Comparing nanobody variants against a phage ABA sandwich domain-containing protein

The surface this nanobody covers is a set of beta strands, with neighbouring helices and loops, on a bacterial protein annotated as a phage ABA sandwich domain-containing protein. It mixes aromatic and other hydrophobic side chains with polar and charged ones, many of them acidic.

Target sequence: MTNTPYSVWIEAEQWEQLWNEDDDNTGVVVRFEGGSEWMATFFTYQNIFSMAKKNEETGECLRGSYFWASEMILVRKVTRIDIEVVIKNLLADGTFESVFKLCED

Starting nanobody: EVQLVESGGGLVKPGGSLRLSCAASGFTRYVIPQAWFRQAPGKEREFVSKINSQGITSYADSVKGRFTISRDNAKNSLYLQMNSLRAEDTAVYYCARVDLTPEEILSIWGQGTLVTVSS

The two are predicted to dock like this:
């Protein structure tokens, strides 16, 4: 897996408006040659606090008393470069399959 | 081919409520990100709300606390509950989703449904 070619799809790049590199989250799909696809969600550290504040207003997660998501990765900034560097590191240290979830049909 | 069809728009008085629906047809391999946008006359299209593959919601500041995005994956449908409507909410509302194709960036838009908030 570590040397297998792959491509990176980033949800935030699909929308018309720019996202905030310092305060946002995005889904990410890694597709390997051979067809397997793996998903995780990247959050900036700041975005966790912004999500709690939003949930206080909407009532979600006991009005922001907690927050969780499957396959979370926290980063300082959420750019394509930052995301790709993290993916490369997780592949190199062998933890990628523990962090990303395999997408099933 | 995936198609998105909005419904539920109409004329409503300030302070009123509407619920928009967006029905999708076609195959979806897994849960995908979906969003609502709107465009008022003479303005650029603006973000309203989104819900990602994990169910995480986001809202524009102008609608936060008044609008609620939700979805029903079994019905392949997206919803926007709009409460406490104001004249400035008057716009054509569009639903959108992205196609998860790692080699290509694709987004799919509905035709829009008109919401008019007027006395």
């Amino acid at each position: 897996m570590t040397n297998t070619p792959y491509s990176v799809w980033i949800e935030a790049e699909q929308w018309e408006q720019l996202w905030n590199e310092d305060d946002d989250n995005t889904g990410v799909v890694v597709r390997f040659e051979g067809g397997s696809e793996w998903m995780a969600t990247f959050f900036t550290y700041q975005n966790i606090f912004s999500m709690a504040k939003k949930n206080e207003e909407t009532g979600e997660c006991l009005r922001g008393s907690y927050f969780w998501a499957s396959e979370m990765i926290l980063v300082r900034k959420v750019t394509r470069i930052d995301i790709e560097v993290v993916i490369k590191n997780l592949l190199a240290d062998g933890t990628f399959e523990s962090v990303f979830k395999l997408c099933e049909d | 081919e995936v198609q998105l069809v909005e419904s539920g728009g109409g004329l409503v008085k300030p302070g009123g409520s509407l619920r928009l629906s967006c029905a999708a047809s076609g195959f979806t391999r897994y849960v995908i990100p979906q969003a609502w946008f709107r465009q008022a006359p003479g303005k650029e299209r603006e973000f309203v709300s989104k819900i990602n593959s994990q169910g995480i919601t986001s809202y524009a500041d102008s609608v936060k606390g008044r609008f609620t995005i939700s979805r029903d994956n079994a019905k392949n449908s997206l919803y926007l509950q709009m409460n406490s409507l104001r004249a400035e909410d008057t716009a054509v509302y569009y639903c959108a989703r992205v196609d998860l194709t790692p080699e290509e960036i694709l987004s799919i838009w509905g035709q829009g449904t008109l919401v008019t908030v007027s006395s």

All structures and binding effects here come from computation, and none is measured.

In the starting model, the binder's CDR1 reaches target E11, E37 and M39, while CDR2 lies along target T41, F43 and K54. CDR3 covers target W9, Q14 and W15, and the framework meets target W15, E16 and Q17. Each design is built from the best design so far, and its replacements carry forward only where I say so.

1. The first design combines Q54N, I56V, T57K and V98S. Beforehand, binder Q54 hydrogen-bonds to target T41 and the S70 backbone, I56 rests on target F43 and F67, T57 bonds to target K54 and E60, and V98 contacts target W9, Q14 and W15. Predicted engagement wanes relative to the start. No reliable pose emerges, and I cannot single out a cause.

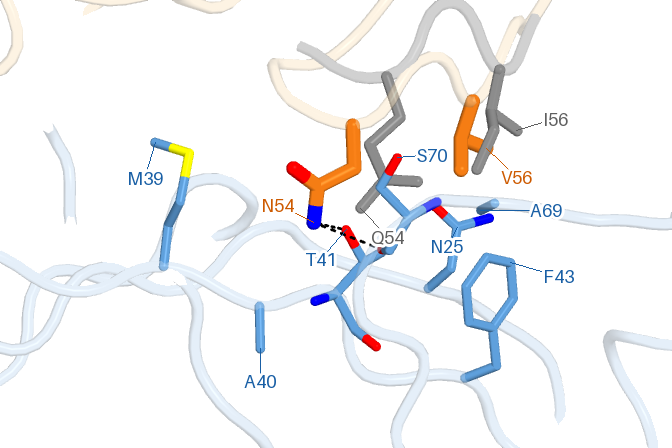
Q54N and I56V near target T41, F43 and S70, with old side chains gray, new ones orange and target residues blue. Each close-up shows one of several predicted models, with close polar atoms joined by dashes; the text goes by what most predictions agree on, which may be fewer bonds.

2. Y30K replaces a CDR1 tyrosine that hydrogen-bonds to target E37 and lies against M39 and C103. Predicted binding is about flat against the start. The lysine finds no lasting partner, and binder R29 loses its salt bridge to target D105, so these contacts seem dispensable here.

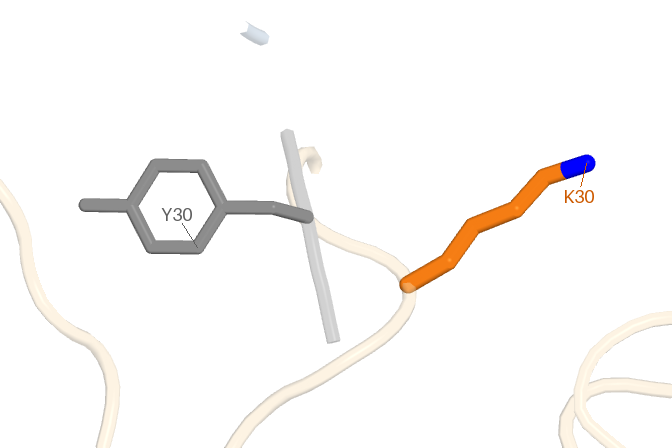
Y30K, with the old binder laid onto the new pose and no target residue near enough to draw.

3. L106I changes a CDR3 leucine that has no persistent contact with the target. The prediction comes back roughly equivalent. Isoleucine makes none either, which probably explains why its different branching matters little.

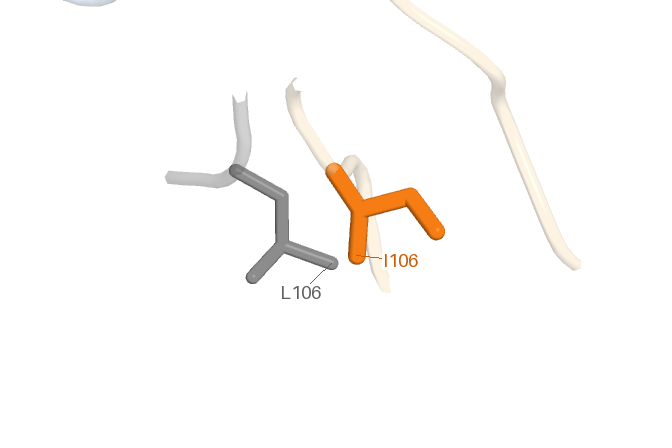
L106I, with no target residue within drawing range.

4. P102A removes a CDR3 proline that grazes target R31 and E37. Interaction is expected to be largely unaffected. Alanine still brushes target R31, and binder P33 gains contact with target W15. Binder Y30 loses its hydrogen bond to target E37, R45 its salt bridge to target E16, and F47 its packing on target Q17, apparently at little net cost.

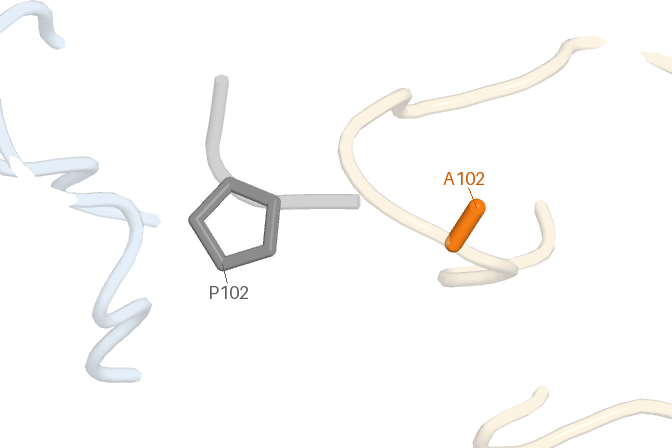
P102A, with the old binder superimposed on the new pose and no target residue close enough to show.

5. Y30F, T57I, V98A and L100I come together. Binder Y30 hydrogen-bonds to target E37 and T57 to target K54 and E60, while V98 and L100 both lean on target W9. Modelled engagement weakens. The pose is too uncertain to explain why, and the start remains the best design so far.

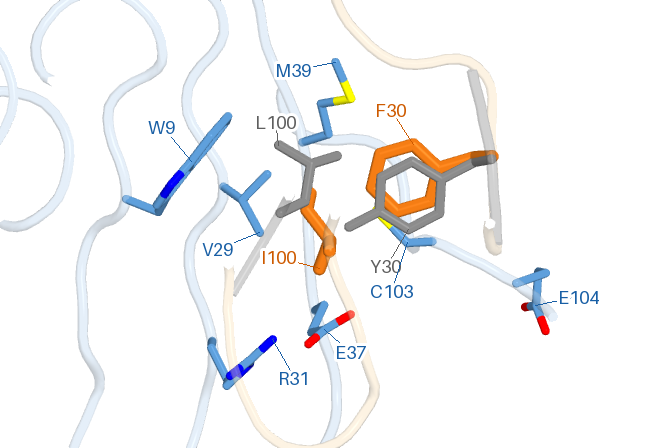
Y30F and L100I beside target W9, E37, M39 and C103.

6. S107L replaces a CDR3 serine that only skims target Q14. Predicted binding goes up, and the replacement is carried forward. Leucine settles against target W15, although binder Y30 loses its hydrogen bond to target E37. The likely gain is burial of the indole ring, which a small polar serine covers poorly.

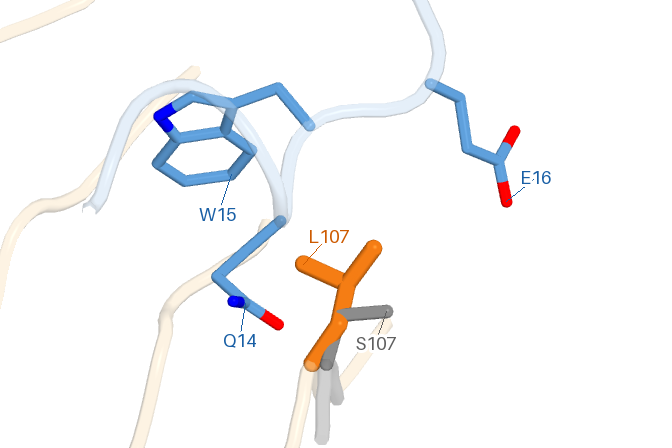
S107L with target Q14, W15 and E16.

7. Q54T shortens the CDR2 glutamine that hydrogen-bonds to target T41 and the S70 backbone. Against the S107L design, the computed result is far worse. Threonine makes only glancing contact with target T41, A69 and S70, and binder W109 leaves target E16. Threonine can form hydrogen bonds, but its hydroxyl probably sits too near the backbone to reach these partners.

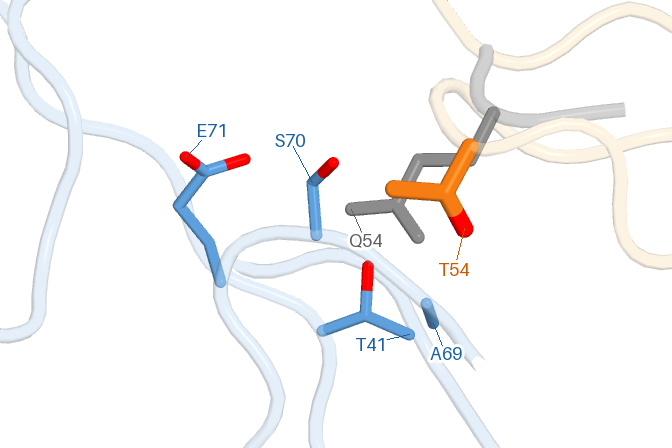
Q54T among target T41, A69, S70 and E71.

8. Next are Q34M, Q54N, V98S and L100I. Binder Q34 grazes target W15, Q54 bonds to target T41 and S70, V98 touches target W9, Q14 and W15, and L100 meets target W9. Interaction is predicted to be disfavoured. Binder N54 keeps the hydrogen bonds, and M34 and I100 keep similar contacts. Binder S98 bonds to target Q14 but leaves both tryptophans, a plausible cost that this combination cannot isolate.

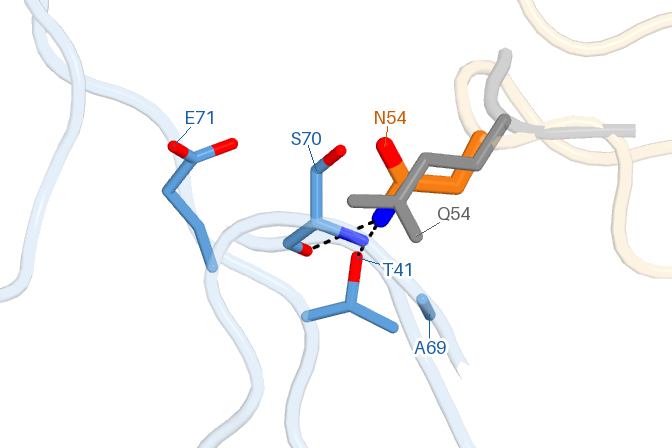
Q54N alongside target T41, A69, S70 and E71.

9. I56W enlarges the CDR2 isoleucine that sits on target F43 and F67. Predicted engagement falls sharply. Tryptophan contacts target M51 and F67 and bonds to the W68 backbone, but leaves F43. Next door, binder T57 loses its backbone bond to target K54 and its bond to E60, suggesting that the large ring displaces the loop.

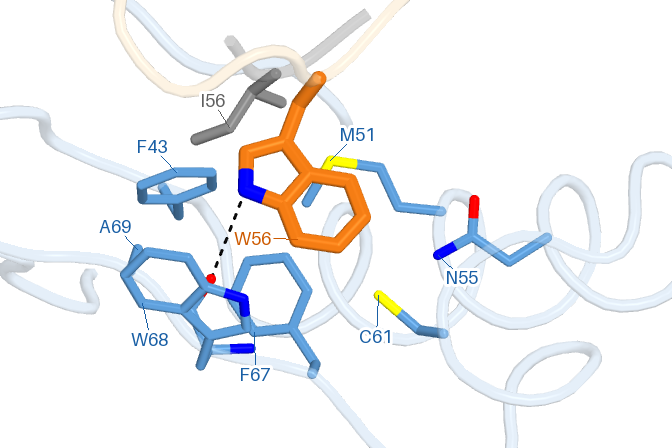
I56W with target F43, M51, F67 and W68.

10. This design carries P33Y, K50N, N52Y and L100E. Binder P33 rests on target E11, K50 forms a salt bridge with that glutamate, N52 skims target E11, N25 and T41, and L100 contacts target W9. Computed binding is far down, with no dependable pose. Losing the salt bridge and putting a charge beside an aromatic ring could both hurt, but that is conjecture.

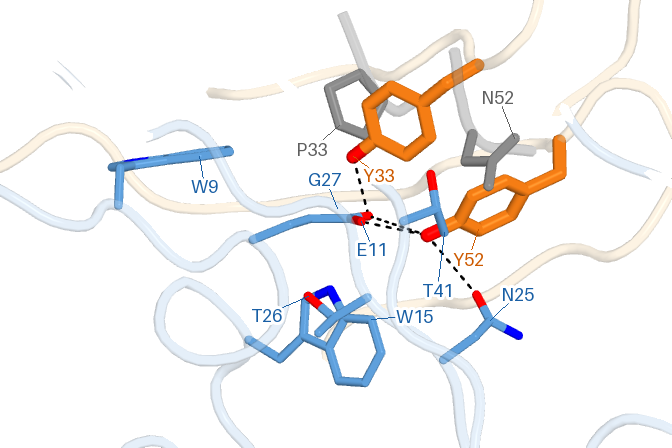
N52Y and P33Y near target E11, W15, N25 and T41.

11. P33W alone replaces the CDR1 proline lying against target E11. The prediction is far worse than for the best design so far. Tryptophan touches target E11 and W15, but binder L100 moves from target W9 to E37 and C103, V98 leaves target Q14, and F47 leaves target Q17. Accommodating this much bulk seems to disturb the surrounding interface.

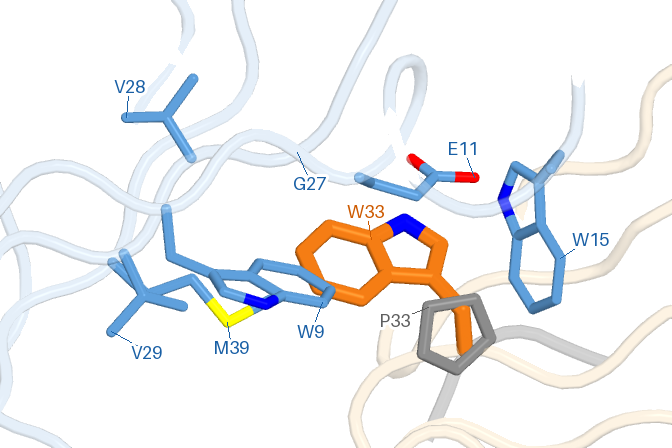
P33W among target W9, E11, W15 and M39.

12. P33S replaces the same proline beside target E11. Interaction is predicted to be strongly favoured, and P33S joins S107L in the best design so far. Serine keeps the contact and adds a hydrogen bond to that glutamate. Binder I32 now meets target E11, K50 meets target W15, and Q54 gains a bond to target S70, though V98 leaves target W9. The hydroxyl may help, as may freeing the backbone from proline's constraint without adding bulk.

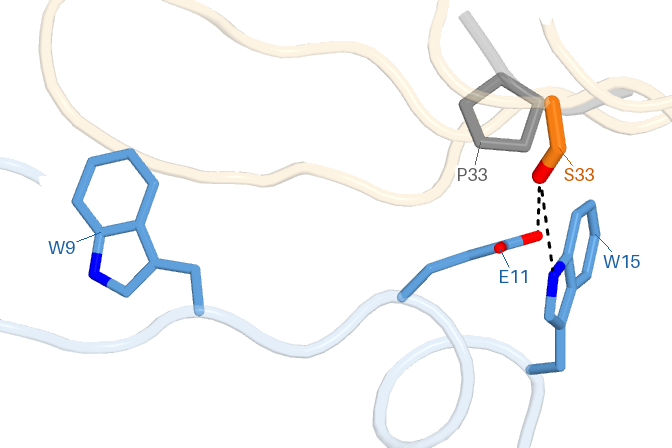
P33S with target W9, E11 and W15.

13. S33I, R97V, L106S and L107W are combined. Binder S33 bonds to target E11, R97 and L106 brush target W15 and Q14 respectively, and L107 covers both. Modelled engagement drops steeply. Binder I33 touches target E11 and W15 without the hydrogen bond, W107 keeps the leucine's partners, and V97 and S106 have no stable contacts. Binder A35 loses target W15, so crowding there is possible, but the blame cannot be divided.

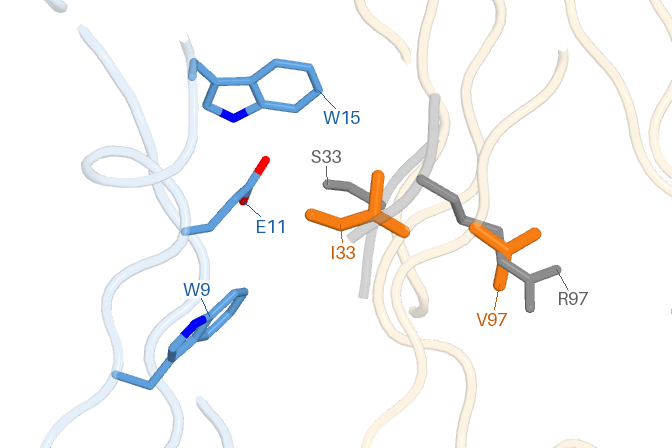
S33I and R97V near target W9, E11 and W15.

14. V98A trims a CDR3 valine now resting on target Q14 and W15. Predicted binding is down. Alanine contacts target W9 instead, while binder I32, K50 and Q54 lose the contacts they gained with P33S. In this background, valine probably fills the space beside target W15 better.

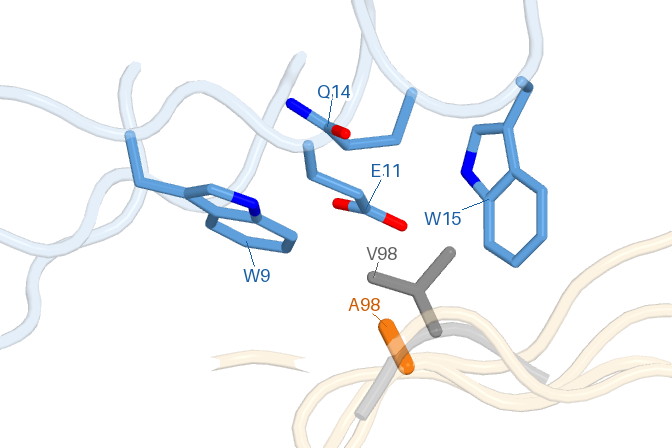
V98A with target W9, E11, Q14 and W15.

15. Q54Y, I56V, A96V and P102Y come as a set. Binder Q54 bonds to target T41 and S70, I56 contacts target F43 and F67, A96 touches target W15, and the P102 backbone bonds to target R31. The computed result is far worse. Binder Y54 and Y102 bond instead to target E71 and D105 respectively, V56 keeps only target F43, and V96 has no lasting contact. The new bonds apparently do not make up for the losses.

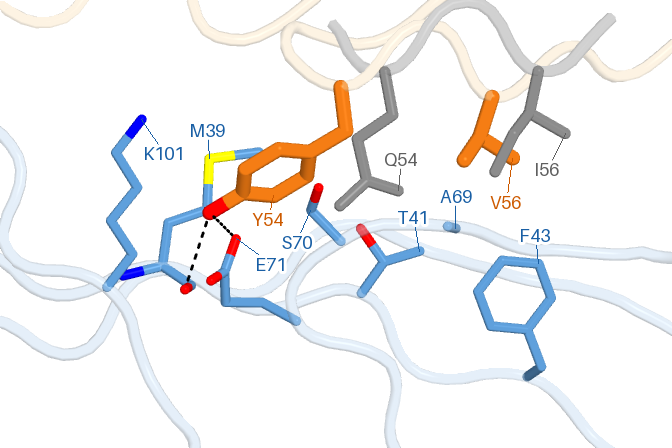
Q54Y and I56V beside target T41, F43, S70 and E71.

16. Here the replacements are S53G, Y59N, T101V and E104M. Binder S53 grazes target M39, Y59 lies on target K54, and T101 and E104 skim target W9. Interaction is expected to stay about the same. Of the new residues, only M104 keeps even a light contact. Binder E103 gains a salt bridge to target R31 while T57 loses its bond to target E60, so small effects may cancel.

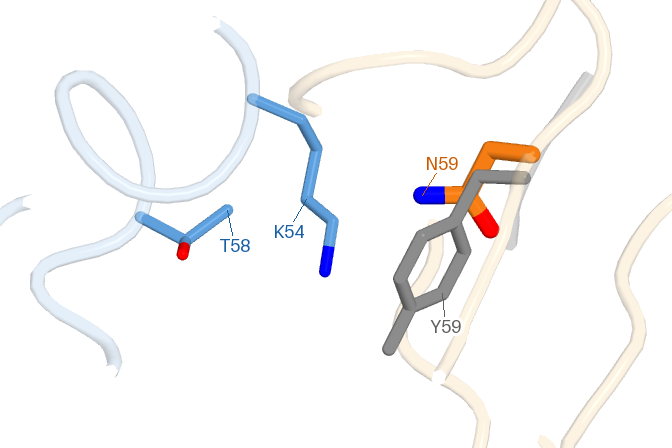
Y59N with target K54 and T58.

17. S58N changes a CDR2 serine with no regular target partner. Predicted engagement declines. Asparagine only just reaches target N25 and M51. Binder I32 and V98 gain contact with target W9, while binder Y30, I32 and K50 lose target M39, E11 and W15 respectively. That rearrangement may cost more than it returns.

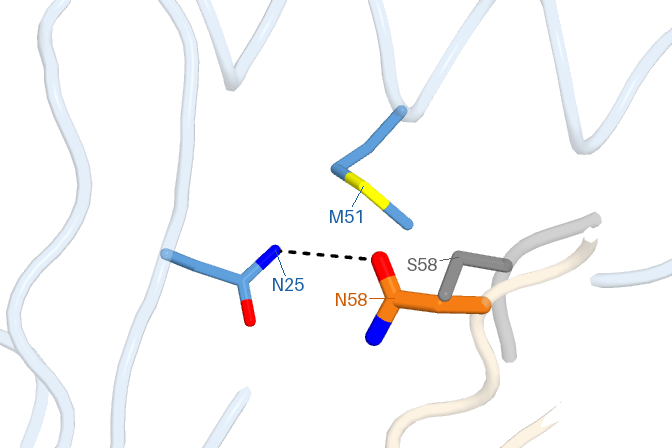
S58N near target N25 and M51.

18. S33V, S53W, S58N and V98A are made together. Binder S33 bonds to target E11, S53 brushes target M39, S58 has no settled partner, and V98 contacts target Q14 and W15. Predicted binding is up, and all four are carried forward. Binder W53 lies across target G27, M39 and A40, V33 contacts target E11 and W15, N58 hydrogen-bonds to target N25, and A98 meets target W9. The target's small glycine and alanine plausibly leave room for a flat ring, but no design isolates S53W. S58N and V98A each fare worse alone, so they are either outweighed here or suited to their new neighbours.

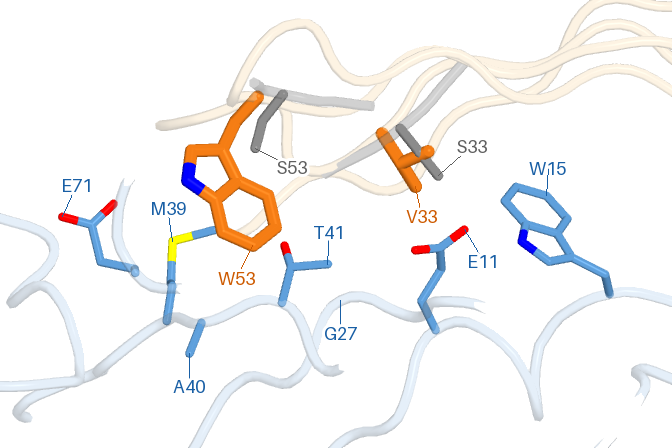
S53W and S33V with target E11, W15, G27, M39 and A40.

19. T57I replaces the CDR2 threonine that bonds to target K54 and E60. The prediction is about equivalent, and the replacement is not kept. Isoleucine loses the side-chain hydrogen bonds but retains the backbone bond to target K54, and binder I56 gains contact with target T41. The hydroxyl therefore seems to add little.

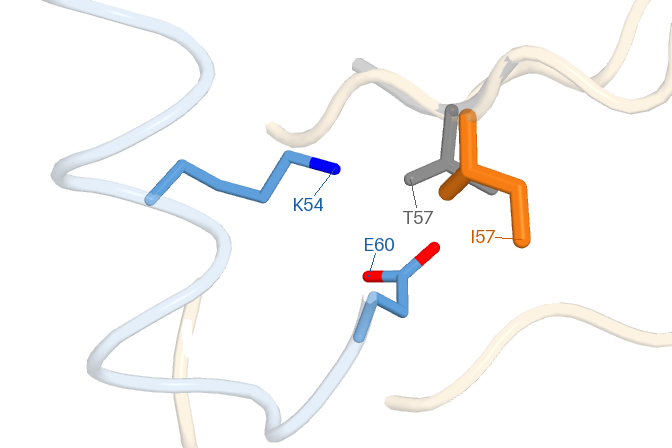
T57I beside target K54 and E60.

The best design overall is design 18, which differs from the start by P33V, S53W, S58N, V98A and S107L. It is predicted to bind far better than the start, and its interface is modelled with confidence.

Final sequence: EVQLVESGGGLVKPGGSLRLSCAASGFTRYVIVQAWFRQAPGKEREFVSKINWQGITNYADSVKGRFTISRDNAKNSLYLQMNSLRAEDTAVYYCARADLTPEEILLIWGQGTLVTVSS

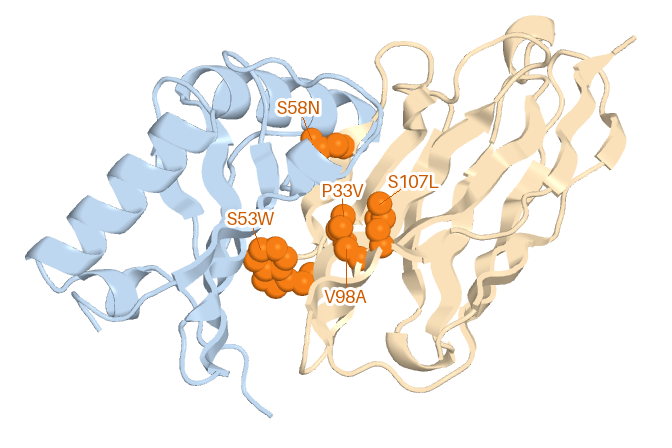
The whole final complex, with the target pale blue, the binder pale orange and side chains that differ from the start as orange spheres.

So what does this target want? The predictions favour hydrophobic cover for target W9 and W15. Leucine at binder 107 is the clearest case, and binder I32, V33, A35, F37, A96, A98 and I105 complete that cover in the final model. At binder 98, valine beats alanine in a direct comparison, although alanine works in the final combination. Binder 33, facing target E11 near the salt bridge from binder K50, does best with a compact residue: serine as a single replacement, or valine with its accompanying changes.

In CDR2, the predictions favour glutamine at 54 to reach target T41 and the S70 backbone, and a medium-sized aliphatic residue such as isoleucine at 56 against target F43. Tryptophan at 53 and asparagine at 58 are supported only as part of a combination. Binder 30, 57, 102 and 106 tolerate the single replacements tried. The predictions argue against tryptophan at 33 or 56 and threonine at 54, and against bulk that gains contacts of its own while pulling its neighbours off the target.